The target is a restriction system protein Mrr-like N-terminal domain-containing protein from an Actinomycetes bacterium.

Target sequence: MTEKWPTSAELTEAFLRVLSRSGGSATVTELDLGVIEEIKLSTTLLAVKRSGNRGEIQYRLAWVRTKAKQNGLVTREADRNWKITDKGQAQVK

Starting nanobody, numbered sequentially along the chain: QVQLQESGGGLVQPGGSLRLSCAASGSISSIFLMGWYRQPPGKQREWVATIYRSGNIDYADSVKGRFAISRDNAKNTVYLQMNDLKPEDTAVYYCNALKNLNLSWGQGTQVTVSS

Structure prediction before any mutation:
Amino acid sequence: MTEKWPTSAELTEAFLRVLSRSGGSATVTELDLGVIEEIKLSTTLLAVKRSGNRGEIQYRLAWVRTKAKQNGLVTREADRNWKITDKGQAQVK
Amino acid sequence: QVQLQESGGGLVQPGGSLRLSCAASGSISSIFLMGWYRQPPGKQREWVATIYRSGNIDYADSVKGRFAISRDNAKNTVYLQMNDLKPEDTAVYYCNALKNLNLSWGQGTQVTVSS
């Protein structure tokens, strides 16, 4: 029953891999779903809510995107699409 | 929200087989993942198998080699073929689906493996 959340570092690595495989640009929904598959997030953790209709995983991945942007790894485009930078692509593991 | 309906449960002898079905409302080609969980008597619900829209499949170690998950997009149905059933496979089996980050569950179907 007691499952542990992936660390922020693990989520960031998965996020960059998913974005890179998506041609370097993707919507928030595409990225969230892609990371969920990449890390094989359990439905137990998928069911955890943060507030209102927002899942805990959505909250954690929003934080990941914000830090990646602050670190120059990604940029946010006008339609909420996220795009990987050359610096971000270089960190894809 | 996706509506899910399980079927195919029943009473079976050890070593027997059952195929569970999970019919979904609307096209399952747009559903990101579907999976099976089970709740044995007096125990917590536990993961069994997942099939992703990508075609990737994962199984719990306890069922690998005995259970097979599959889908039929034309029938909007996911199946769980259960072979070589054991008494410890006795549980209520639940189907779930993730669409647009919304997780849905079926009502469950009882599988009982007993002599």

All structures and binding outcomes described here come from computation, and none has been measured.

The first variant carries L98I in CDR3 and is predicted to bind more weakly than the starting design, which serves as the template. The binder's Leu98 rests against Ile36 and Leu46 of the target. Isoleucine keeps Leu46 but loses Ile36, which the binder's Phe32 now touches. The two side chains are equally large and hydrophobic, so shape is the likely issue: isoleucine branches closer to the backbone and seems less able to span this patch.

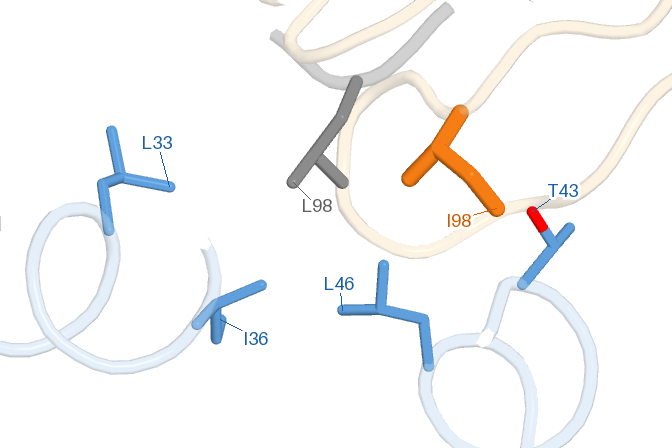
L98I beside target Leu33, Ile36, Thr43 and Leu46, with the old side chain in gray, the new one in orange and the target's residues in blue. Each close-up shows one of several predicted models, with close polar atoms joined by dashes; a bond that most other predictions lack is treated as absent in the text.

Together, R53S and D58A in CDR2 are predicted to be deleterious. The binder's Arg53 has no persistent contact with the target, and neither does the serine. Its Asp58, however, lies against target Lys40 and forms a salt bridge, which the small, uncharged alanine gives up. The lost charge pair is the more obvious explanation, although the two replacements are not separated here.

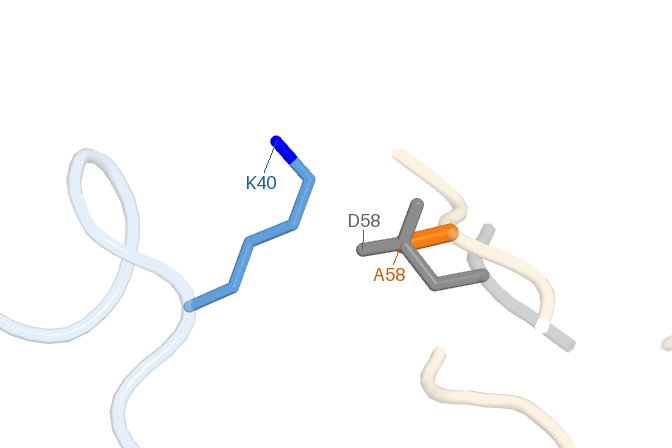
D58A and the target's Lys40.

Another CDR2 pair, Y52L with S54T, is predicted to destabilize the complex severely. In the template, Tyr52 leans on the target's Glu37 while Ser54 hydrogen-bonds to it. Leucine lacks the flat ring, and threonine keeps the hydroxyl but adds a methyl group that could crowd it. The variant cannot be placed reliably on the target, so its contacts cannot tell us which change matters.

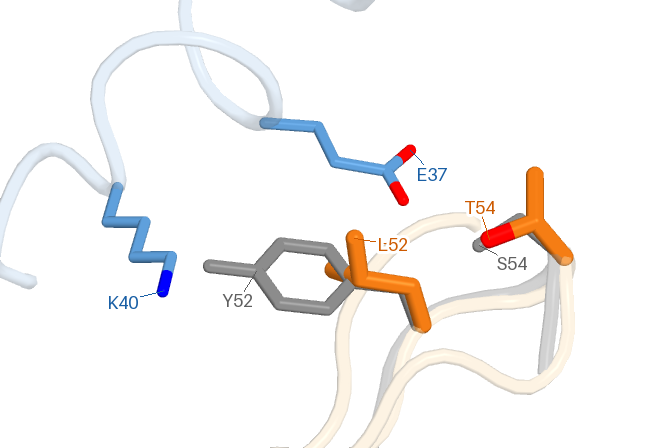
Y52L and S54T near target Glu37 and Lys40, with the variant laid onto the template's pose.

With L103F in CDR3, the nanobody is predicted to bind more weakly. Leu103 sits against the target's helical residues Thr43 and Ala47. Phenylalanine keeps Thr43 but trades Ala47 for Leu46. The larger, rigid ring probably fits this stretch of helix less well than an aliphatic side chain does.

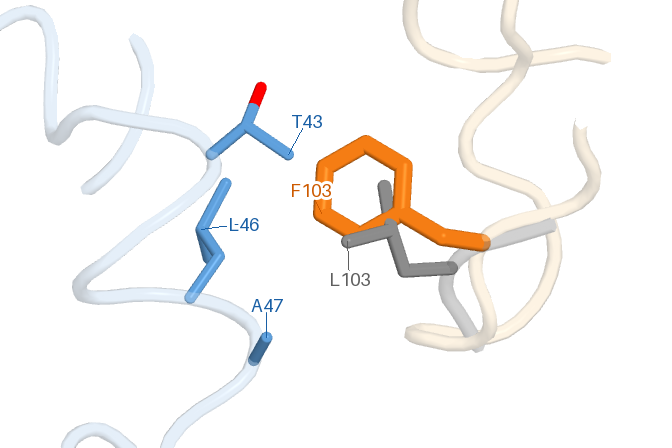
L103F with target Thr43, Leu46 and Ala47.

The CDR1 replacement F32S is predicted to be strongly deleterious. The binder's Phe32 covers Leu33 and Glu37 of the target, and with serine there, no dependable binding position emerges. A ring can bury both a leucine and the carbon portion of a glutamate, whereas a short polar side chain would presumably leave them exposed.

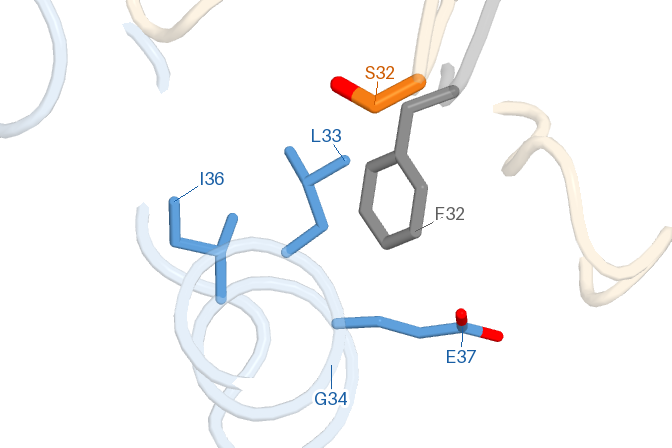
F32S with target Leu33, Gly34, Ile36 and Glu37.

Y52E gives a variant predicted to bind much more weakly. The binder's Tyr52 no longer offers a ring to target Glu37, and the placement of the nanobody becomes uncertain. Putting one carboxylate beside another may add repulsion, but the loss of the ring could be enough in itself.

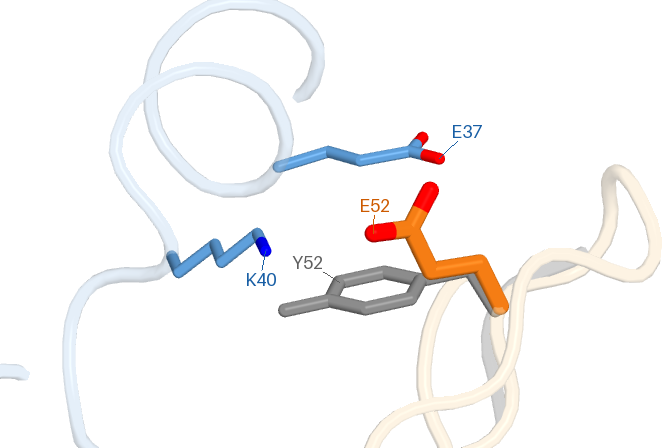
Y52E near target Glu37 and Lys40, with the variant laid onto the template's pose.

A large destabilization of the complex is predicted for S54A. Only a hydroxyl is removed, but it is the one through which the binder's Ser54 hydrogen-bonds to target Glu37, and the variant has no well-defined docking position. A carboxylate at an interface needs donors to replace the water it sheds. The binder's Asn56 also serves Glu37 in the template, yet it apparently cannot suffice without the serine.

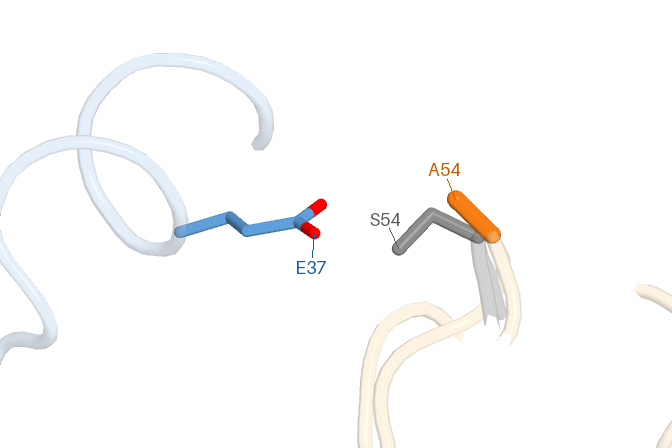
S54A and target Glu37, with the variant laid onto the template's pose.

L33I, in the binder's CDR1, is predicted to be deleterious. The original leucine makes no lasting contact with the target, while the isoleucine just grazes target Ile36 and Leu46. These contacts do not explain the result, though a change in how the neighboring Phe32 is held is one possibility.

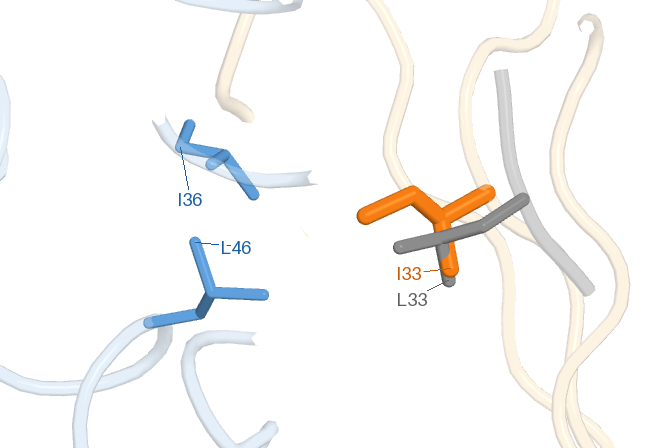
The binder's L33I with target Ile36 and Leu46.

Combining Y52D in CDR2 with L98R in CDR3 is predicted to destabilize the complex greatly. Aspartate replaces the ring beside target Glu37 with a like charge, and arginine brings a charged group to the spot where leucine meets the nonpolar Ile36 and Leu46. Either could be costly. No trustworthy arrangement of the complex is found, and arginine's own effect remains unknown.

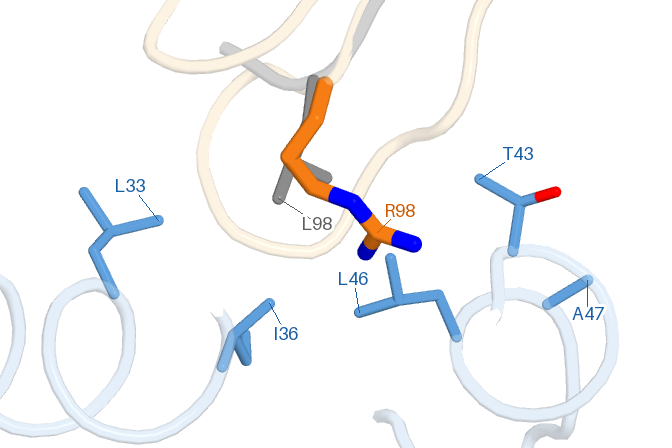
L98R near target Leu33, Ile36, Thr43, Leu46 and Ala47, with the variant laid onto the template's pose.

The variant with L98Y and L101I, both in CDR3, is predicted to bind much more tightly. Tyr98 keeps the contact with target Leu46 and adds a hydrogen bond to Gln58, while the binder's Phe32 picks up Ile36, which position 98 no longer touches. Tyrosine suits such a boundary because it has a nonpolar ring and a polar tip.

At position 101, leucine lay against target Leu33 and Gln58. Isoleucine keeps Gln58, meets Asn53 and Arg54 in a target loop, and hydrogen-bonds through its backbone to Lys49. The binder's Asn102 also gains a hydrogen bond to Lys49. CDR3 thus appears to settle against a further part of the target, although this variant cannot divide the credit between its replacements. Both are kept, and it becomes the template.

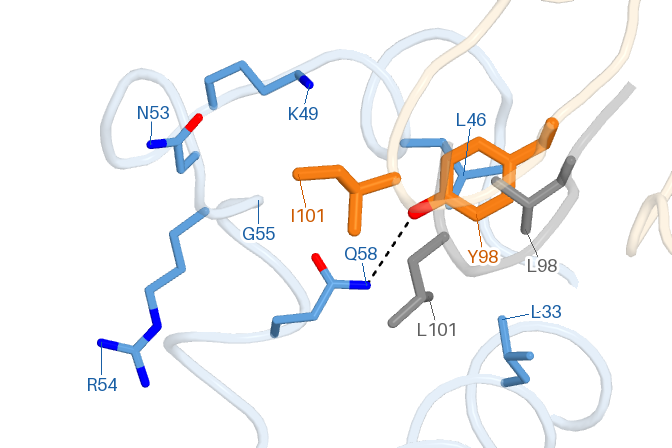
L98Y and L101I with target Leu33, Leu46, Lys49, Asn53, Arg54, Gly55 and Gln58.

On this template, R53S together with Y98L is predicted to be highly deleterious. The binder's Arg53 only brushes target Leu33, so serine gives up little direct contact. Leu98 still meets Leu46 but cannot hydrogen-bond to Gln58. Ile101, though unchanged, loses its hold on target Lys49, Asn53 and Arg54. This hints that Tyr98 helps position the rest of CDR3, but a contribution from R53S cannot be excluded.

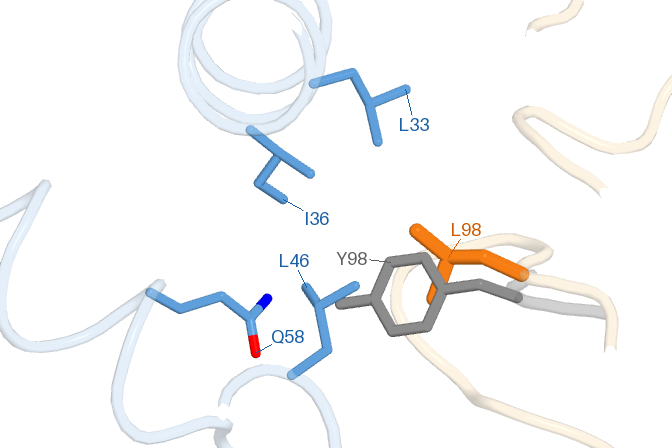
Y98L with target Leu33, Ile36, Leu46 and Gln58.

Y52L by itself is predicted to make the nanobody bind far more weakly. The contact between Tyr52 and target Glu37 is again at stake, and again the binder finds no reliable seat. Since uncharged leucine fares badly just as glutamate does, repulsion cannot be the whole account at this position. The common loss is tyrosine itself, whose broad ring probably shields Glu37.

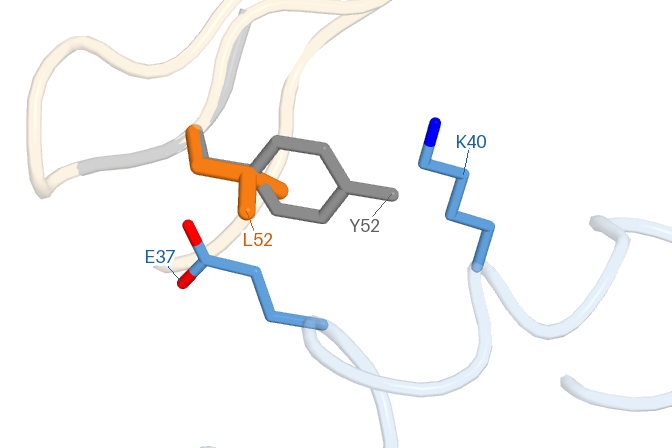
Y52L near target Glu37 and Lys40, with the variant laid onto the template's pose.

The replacement L103I is predicted to stabilize the complex. In the current template, Leu103 touches only Thr43 of the target, whereas isoleucine reaches Ala47 as well. The binder's Asn96 also recovers the hydrogen bond to Thr43 seen in the starting design, while Ile101 lets go of Gln58. Considered alongside the phenylalanine variant, this suggests that the helix prefers a compact branched side chain to added bulk. Ile103 joins Tyr98 and Ile101 in the template.

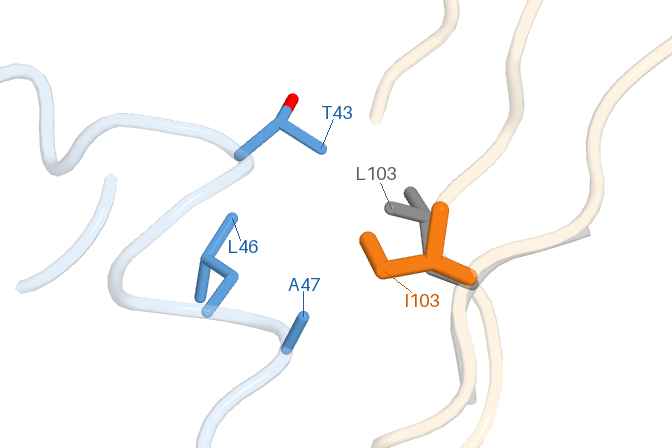
L103I with target Thr43, Leu46 and Ala47.

Made alone, Y98L yields a variant predicted to bind much more weakly. In this template, Tyr98 lies across target Ile36 and Leu46 and hydrogen-bonds to Gln58, and leucine retains only Leu46. The effects spread through the binder: Ile101 leaves target Arg54 and returns to Gln58, Ile103 loses Ala47, and the framework residue Trp105 loses Thr43. This comparison isolates the value of tyrosine in the present background, and it supports the idea that the residue braces its neighbors as well as making its own contacts.

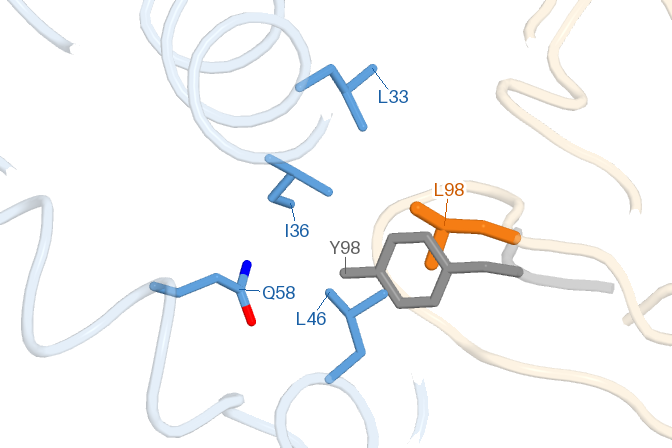
Y98L in the Ile103 template, with target Leu33, Ile36, Leu46 and Gln58.

N96G, at the base of CDR3, is predicted to destabilize the complex sharply. Asn96 hydrogen-bonds to target Thr43, but glycine makes no stable contact, and the nanobody docks in a different position. The missing amide may have been an anchor, and glycine's flexibility may also loosen the loop.

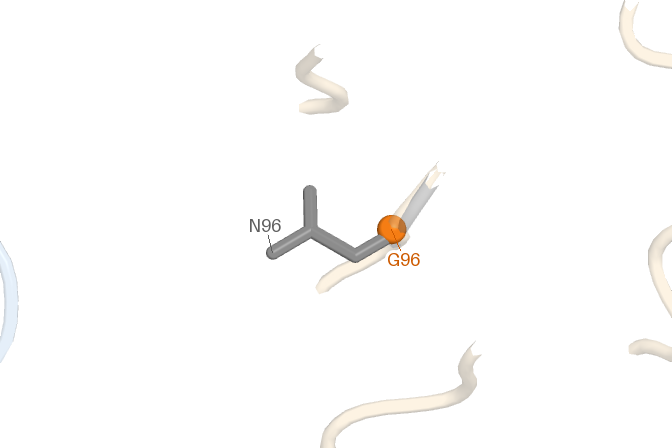
N96G with the template laid onto the variant's pose, where no target residue is close enough to be drawn.

The pairing of F32D in CDR1 with N102Q in CDR3 is predicted to be very deleterious. Phe32 spans target Leu33, Ile36 and Glu37, while aspartate keeps only Leu33 and brings a negative charge near the glutamate. Asn102 hydrogen-bonds to target Lys49, but the longer glutamine loses that bond and merely skims Asn53. Ile101 regains Gln58. The earlier serine variant makes the loss of the ring a likely cause, though the share due to N102Q is unresolved.

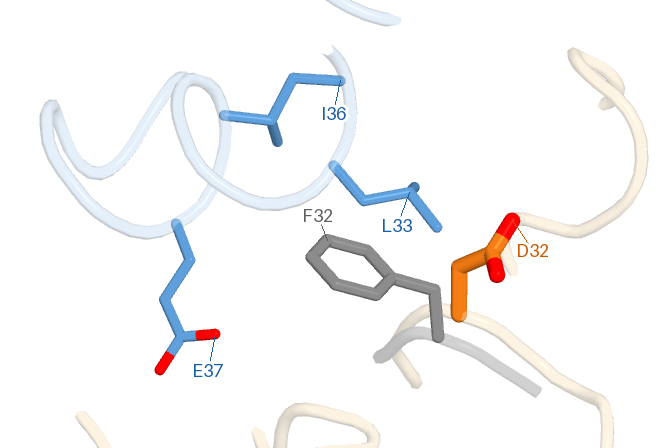
F32D with target Leu33, Ile36 and Glu37.

The best design overall carries L98Y, L101I and L103I. It is predicted to bind much more tightly than the starting nanobody, and its interface is modelled with confidence.

Final sequence: QVQLQESGGGLVQPGGSLRLSCAASGSISSIFLMGWYRQPPGKQREWVATIYRSGNIDYADSVKGRFAISRDNAKNTVYLQMNDLKPEDTAVYYCNAYKNINISWGQGTQVTVSS

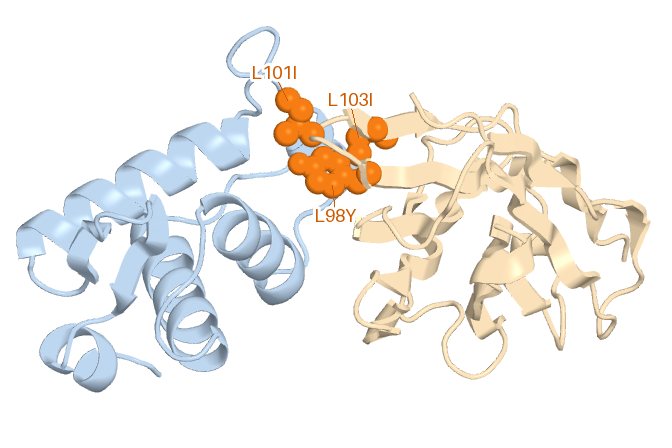
The whole final complex, with the target in pale blue, the binder in pale orange and the side chains that differ from the start as orange spheres.

The predictions favor a binder that surrounds the target's Glu37 with rings and hydrogen-bond donors: Phe32, which also covers target Leu33 and Ile36, together with Tyr52, Ser54 and the unvaried Asn56. Nearby, an acidic residue at binder position 58 pairs with target Lys40 and seems worth keeping. Target Thr43 takes hydrogen bonds from the binder's Asn96 and framework Tyr37, with Trp105 alongside.

In CDR3, the predictions favor tyrosine at 98, to cover target Ile36 and Leu46 while bonding to Gln58, and isoleucine at 103, against Thr43 and Ala47. Ile101 and Asn102 engage the target loop from Lys49 to Arg54, though neither was changed alone. The predictions argue against small polar or acidic residues at binder position 32, leucine or acids at 52, and removing the polar groups at 54 or 96. They also disfavor phenylalanine at 103 and isoleucine at 33 or 98, so even among hydrophobic side chains, shape has to be chosen position by position.